User: What chemical problem does the LptA/OstA family protein from Gammaproteobacteria pose for a 64-residue minibinder?

The target sequence: VVLRQGSMQVESDEASLYQAESRAELNGDVRIRDNGALIVGDHADVQLDTGEAKVDNAEYVMHKSRIRGNALYAKRAENAIIRLKDGTYTTCEPNSNAWQLKGSNITLNPATGFGTATNV

The starting binder: AKLKITKRKARYIRYRIKRAGIDPNRYLRRLLRRLRYIKRRAKTKIIRRRLIYLISITYIILPA

Modelled complex:
Amino acid sequence: VVLRQGSMQVESDEASLYQAESRAELNGDVRIRDNGALIVGDHADVQLDTGEAKVDNAEYVMHKSRIRGNALYAKRAENAIIRLKDGTYTTCEPNSNAWQLKGSNITLNPATGFGTATNV
Amino acid sequence: AKLKITKRKARYIRYRIKRAGIDPNRYLRRLLRRLRYIKRRAKTKIIRRRLIYLISITYIILPA
């Protein structure tokens, strides 16, 4: 099942659409793609009006900056800023585990390719 | 309105369109273009939300 909002494309095994709230609930192998970013999880909630999204048990890749990691959840804002809760951050190759940073709050900007972290 | 859709249900809807003698890909892509055009001109939040809902359904049925 494939769903689009603006430049964002979301895939999952199933989707529930709620017209009154203009939102979608996505379950099973959830993948969100936008601006060279990929976020994968098992459940997502998307506000179709704005493109805001929350992905549970998230793994992410920022292709241009080569940033990758995971998080308890990832939130994508209307301006495409990605905020991670209790997540990791690394610039290592996908098949490398040389190092990583952990933080309670990680912010990623797909447009610039930069991220910040707190409580490391 | 509330609608739950799986991959299997989307495939079935496409099959029903095809069985009706309509090319599902061509029809759904044309429908999507028209819905986007109308949404761009929509003046109220209620109308925009209804169009977003219909656009989302159309995307779900259309193969990737």

Advisor: The site is mostly beta strand, mixing greasy valines and leucines with polar and charged side chains. A binder has to cover the greasy parts without burying polar groups unpartnered. All structures here, and all verdicts on whether binding rises, falls or holds, are computed rather than measured.

User: Is S56T something I'd regret ordering, binding-wise?

Advisor: No, it is predicted to improve binding. The starting binder has no reliable placement on the target, whereas Thr56, in the binder's third helix, nestles against target Leu3, Leu17 and Leu48. Threonine's extra methyl plausibly suits this leucine cluster. This candidate becomes the running best.

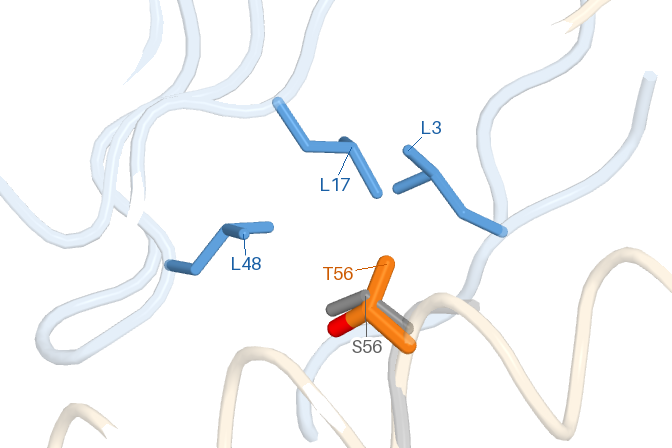
S56T beside target Leu3, Leu17 and Leu48, with the old side chain gray, the new one orange and target residues blue. Dashes in these pictures mark polar contacts in a single prediction; only those that persist from model to model count as bonds in the text.

User: Is binding diminished in the R50P variant?

Advisor: Yes, sharply, according to the prediction. Binder Arg50 rests against target Gln19, but with proline no dependable complex emerges. Proline lacks a backbone NH and probably distorts the third helix. Arg50 stays.

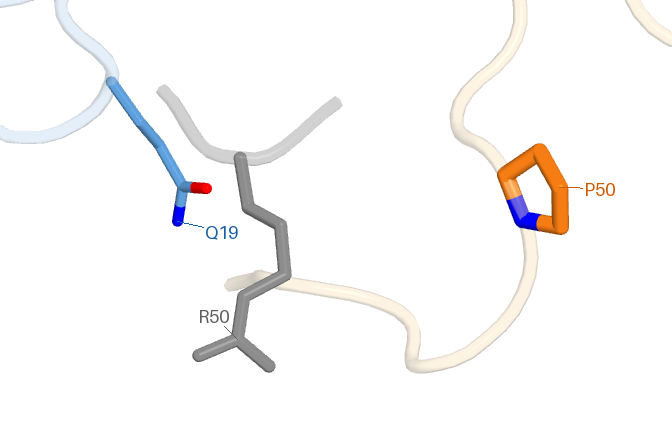
R50P laid onto the earlier design's pose, near target Gln19.

User: Is binding preserved, improved or reduced following K2Y?

Advisor: Improved, in the model. Lys2, on the binder's first strand, lies against target Tyr18. Tyrosine keeps that contact and also reaches target Ser16, touching and hydrogen-bonding to it. A ring with a polar tip seems well matched to these aromatic and hydroxyl neighbors. K2Y joins S56T in the running best.

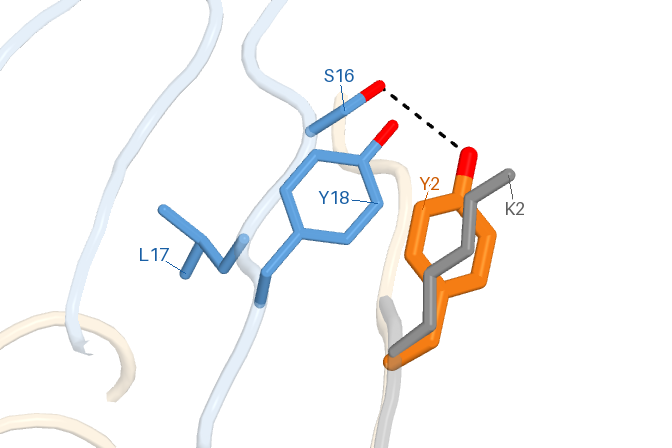
K2Y with target Ser16, Leu17 and Tyr18.

User: What is the net effect of A1Q on the running best?

Advisor: A large predicted loss in binding. The binder's N-terminal Ala1 touches target Gln19 and makes a backbone-to-backbone hydrogen bond with it. With glutamine, the binder has no trustworthy placement. The longer side chain may not fit while that bond holds, so alanine remains.

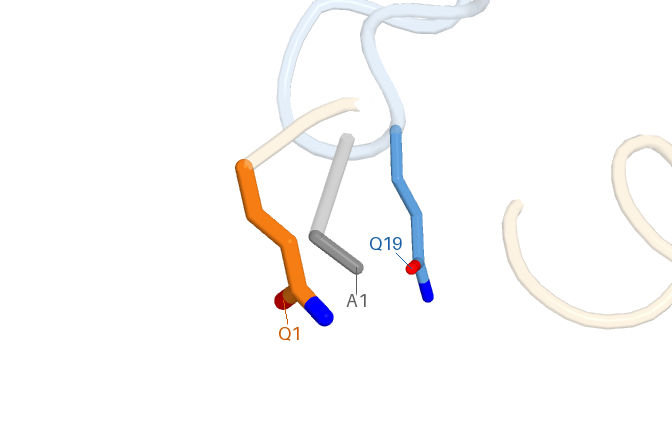
A1Q near target Gln19.

User: Does P63T leave the binder's affinity intact?

Advisor: No, predicted affinity actually rises a great deal. Pro63, at the end of the binder's third helix, has no consistent target contact, and threonine only grazes target Val2. Elsewhere, binder Lys4 gains contact with target Glu14 and binder Arg49 with target Glu21, while binder Ile60 loses target Leu3. Removing proline may let the helix settle better, an indirect benefit. The running best now carries S56T, K2Y and P63T.

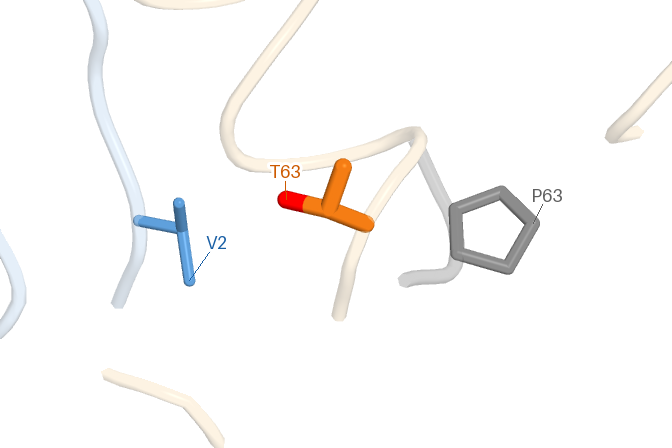
P63T near target Val2.

User: Would I regret ordering I52V?

Advisor: Not really; computed binding is about unchanged. Ile52, in the binder's third helix, leans on the target's loop residues Leu48 and Asp49. The shorter valine keeps only Leu48, suggesting that the Asp49 contact matters little. With nothing gained, Ile52 stays.

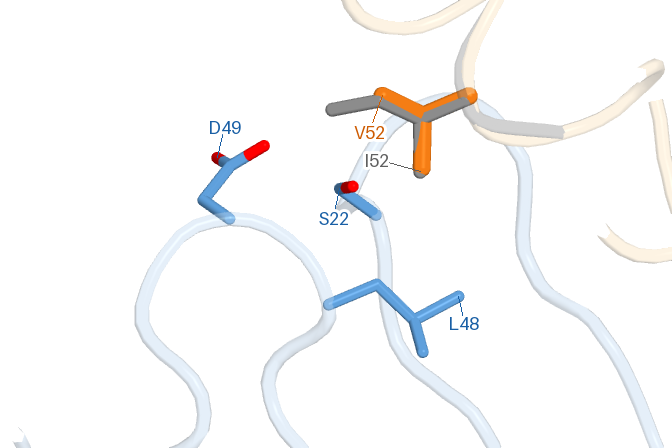
I52V with target Ser22, Leu48 and Asp49.

User: Does the I60R variant show diminished binding?

Advisor: Yes, predicted binding is greatly diminished. Ile60, further along that helix, sits against target Val1, and with arginine the model finds no convincing arrangement. A long, charged side chain is probably a poor partner for this nonpolar spot. The mutation is dropped.

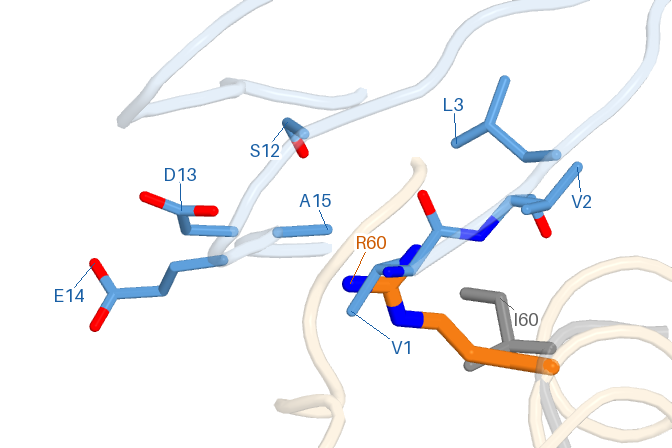
I60R laid onto the earlier design's pose, with target residues including Val1, Val2, Leu3 and Glu14.

User: Following R49W, is binding preserved, improved or reduced?

Advisor: Heavily reduced, by prediction. Binder Arg49, also in the third helix, forms a salt bridge with target Asp49, hydrogen-bonds to the backbone of target Ala20, and contacts target Glu21 and Ser22. The tryptophan candidate has no reliable binding position. A bulky neutral ring cannot supply the charge this acidic patch appears to need, so arginine is kept.

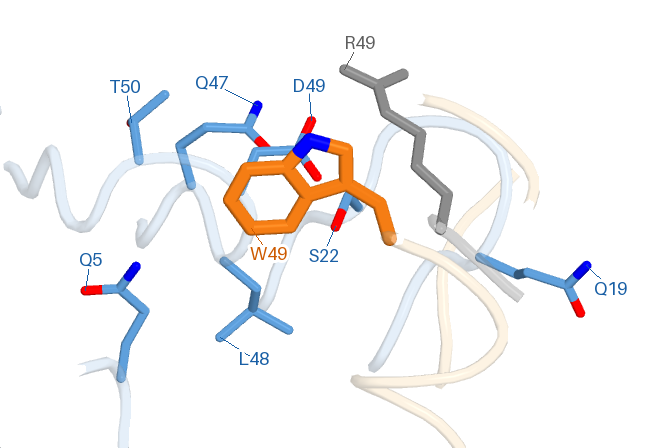
R49W laid onto the earlier design's pose, with target residues including Gln19, Ser22 and Asp49.

User: What net effect does L3I have?

Advisor: Essentially none on predicted binding. Binder Leu3, in the first strand, pairs with target Leu17 through a backbone hydrogen bond. Isoleucine retains it and adds packing against Leu17, without evident benefit. The running best keeps leucine.

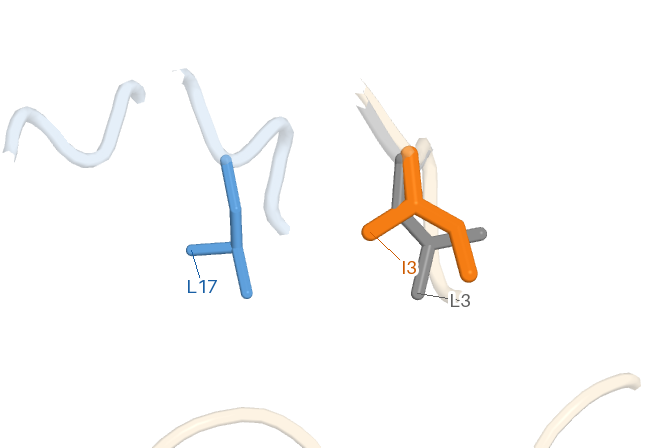
L3I beside target Leu17.

User: Does L3M leave affinity intact?

Advisor: Yes, modelled affinity is intact. Methionine makes the same backbone bond to target Leu17. Since leucine, isoleucine and methionine perform alike, this binder position seems to contribute mainly through its main chain. Leucine again stays.

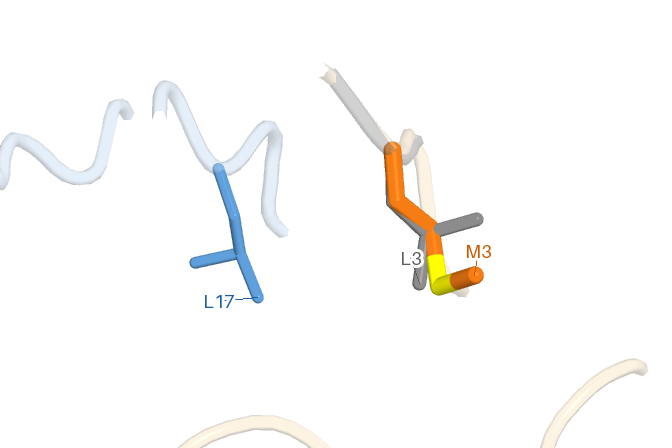
L3M beside target Leu17.

User: Is T63M an order I'd regret?

Advisor: Not really; binding is expected to stay about level. Methionine, like threonine, only brushes target Val2, and binder Ile60 regains contact with target Leu3. That such different side chains do equally well supports the idea that the earlier gain comes from removing proline. Thr63 is retained.

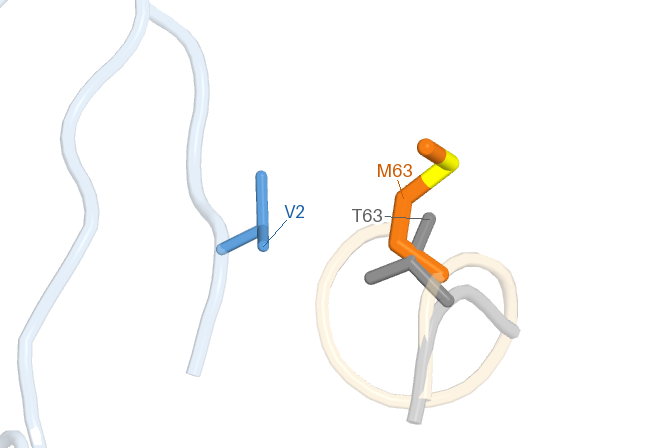
T63M near target Val2.

User: Is binding diminished with A1S?

Advisor: No, it is predicted to be undiminished. Serine keeps alanine's backbone bond and contact with target Gln19 and adds a further hydrogen bond to it. That brings no clear gain, perhaps because water competes for it. Small residues appear to fit where glutamine does not. Ala1 stays.

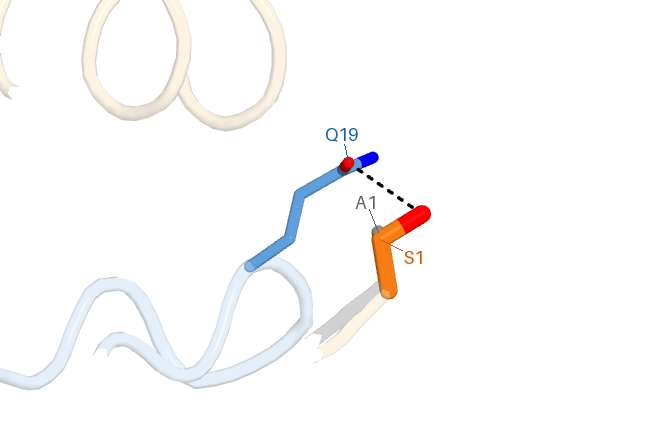
A1S beside target Gln19.

User: Does Y59H preserve, improve or reduce binding?

Advisor: The prediction has it preserved. Tyr59, in the binder's third helix, lies across target Val2, Leu3 and Arg4. Histidine covers the same residues and adds a hydrogen bond to the Val2 backbone. Either flat ring seems adequate for this stretch of strand, and the running best keeps tyrosine.

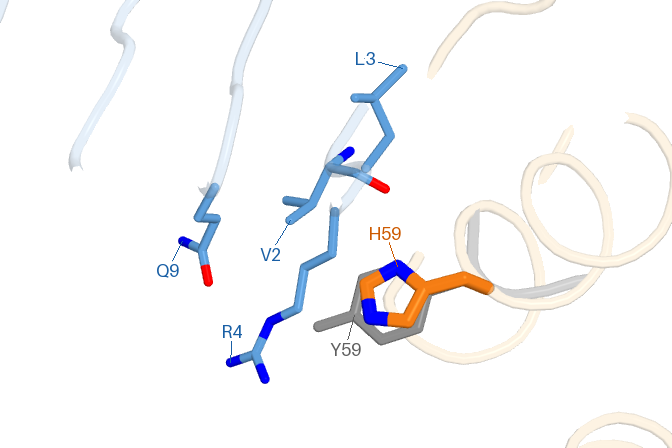
Y59H with target Val2, Leu3, Arg4 and Gln9.

User: What is the net effect of altering the running best to give I52F?

Advisor: A net loss in computed binding. Phenylalanine touches target Leu48 and Asp49 just as isoleucine does, and binder Tyr53 picks up target Tyr18. The contacts alone don't explain the decline. Since the smaller valine is tolerated, the ring may simply be too bulky. Ile52 remains.

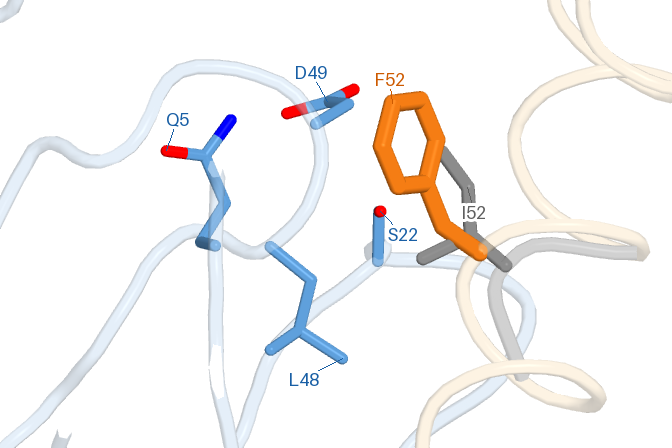
I52F with target Gln5, Ser22, Leu48 and Asp49.

User: Is affinity left intact by Y53R?

Advisor: No, predicted affinity drops steeply. Tyr53, in the binder's third helix, spans target Leu17 and Gln19. Arginine holds only Gln19, and binder Ala1 also stops packing against that glutamine. The ring probably shields Leu17 and supports the neighboring contacts in a way a flexible, charged chain cannot. Tyrosine stays.

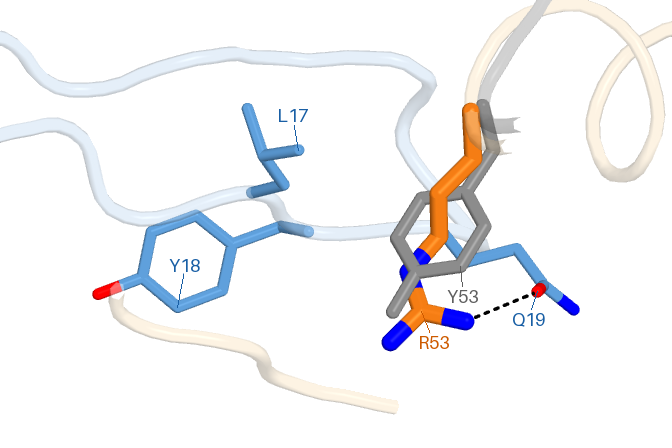
Y53R with target Leu17, Tyr18 and Gln19.

User: Would I regret I60T, binding-wise?

Advisor: Probably; binding gets worse in the model. Threonine keeps isoleucine's contact with target Val1 and adds a hydrogen bond to the target's Val2 backbone. However, binder Lys4 no longer packs against target Glu14, and binder Ile57 loses target Leu17. Taken with the arginine result, this suggests that position 60 prefers a nonpolar side chain. Ile60 is kept.

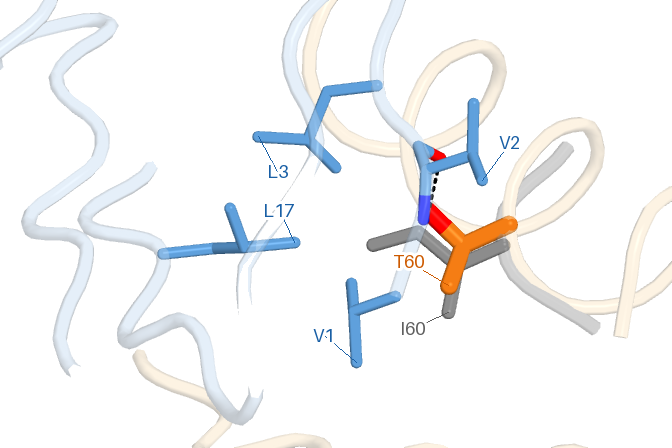
I60T with target Val1, Val2, Leu3 and Leu17.

User: Is binding to the target diminished in the R50K variant?

Advisor: No, it holds steady in the prediction. Lysine rests against target Gln19 as binder Arg50 does. Both are long, positive and comfortable in a helix, which fits the view that proline's trouble lies in the backbone. The running best is unchanged.

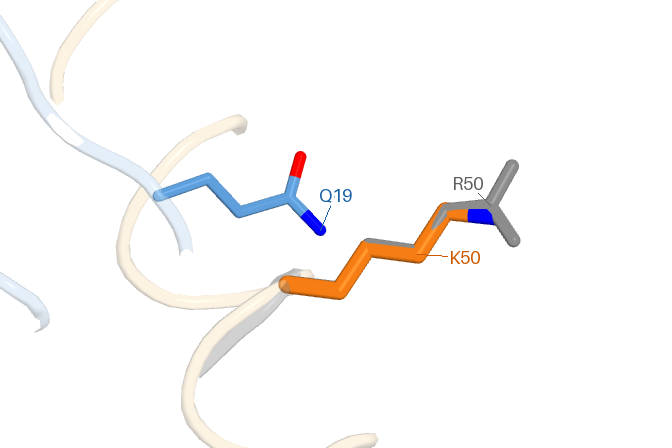
R50K beside target Gln19.

User: Which design comes out best overall?

Advisor: The one combining S56T, K2Y and P63T. Its predicted binding is far better than the starting binder's, and its interface is modelled with confidence.

Its sequence: AYLKITKRKARYIRYRIKRAGIDPNRYLRRLLRRLRYIKRRAKTKIIRRRLIYLITITYIILTA

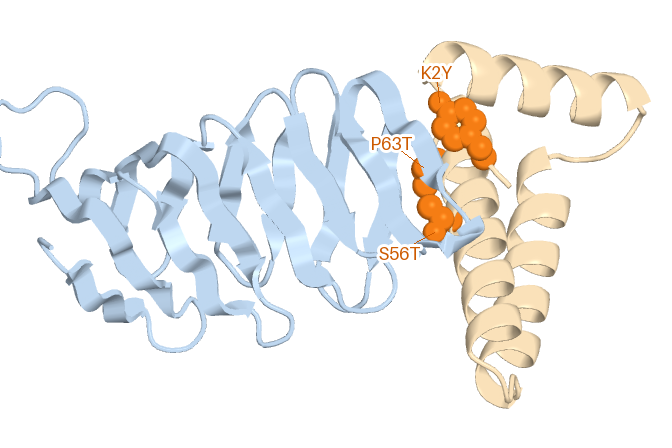
The whole final complex, with the target pale blue, the binder pale orange and the side chains that differ from the start as orange spheres.

User: So what does this target want from a binder?

Advisor: The predictions favor a strand and a helix working together. The backbones of binder Ala1, Leu3 and Ile5 hydrogen-bond to target Gln19, Leu17 and Ala15. Along that stretch, they favor a small residue at position 1 and tyrosine at 2, facing target Ser16 and Tyr18, while position 3 accepts several hydrophobic side chains. Binder Lys4 forms a salt bridge with target Glu14, though no candidate tests it.

On the helix, the predictions favor arginine at 49 for the patch around target Asp49, a modest aliphatic residue at 52, tyrosine at 53 over target Leu17, threonine at 56 in the leucine cluster, and isoleucine at 60 against target Val1. Position 50 takes arginine or lysine, 59 tyrosine or histidine, and 63 threonine or methionine.

They disfavor proline at 50 or 63, extra bulk at 1 or 52, tryptophan at 49, arginine at 53, and charged or polar replacements at 60. An added hydrogen bond alone is no assurance of better predicted binding.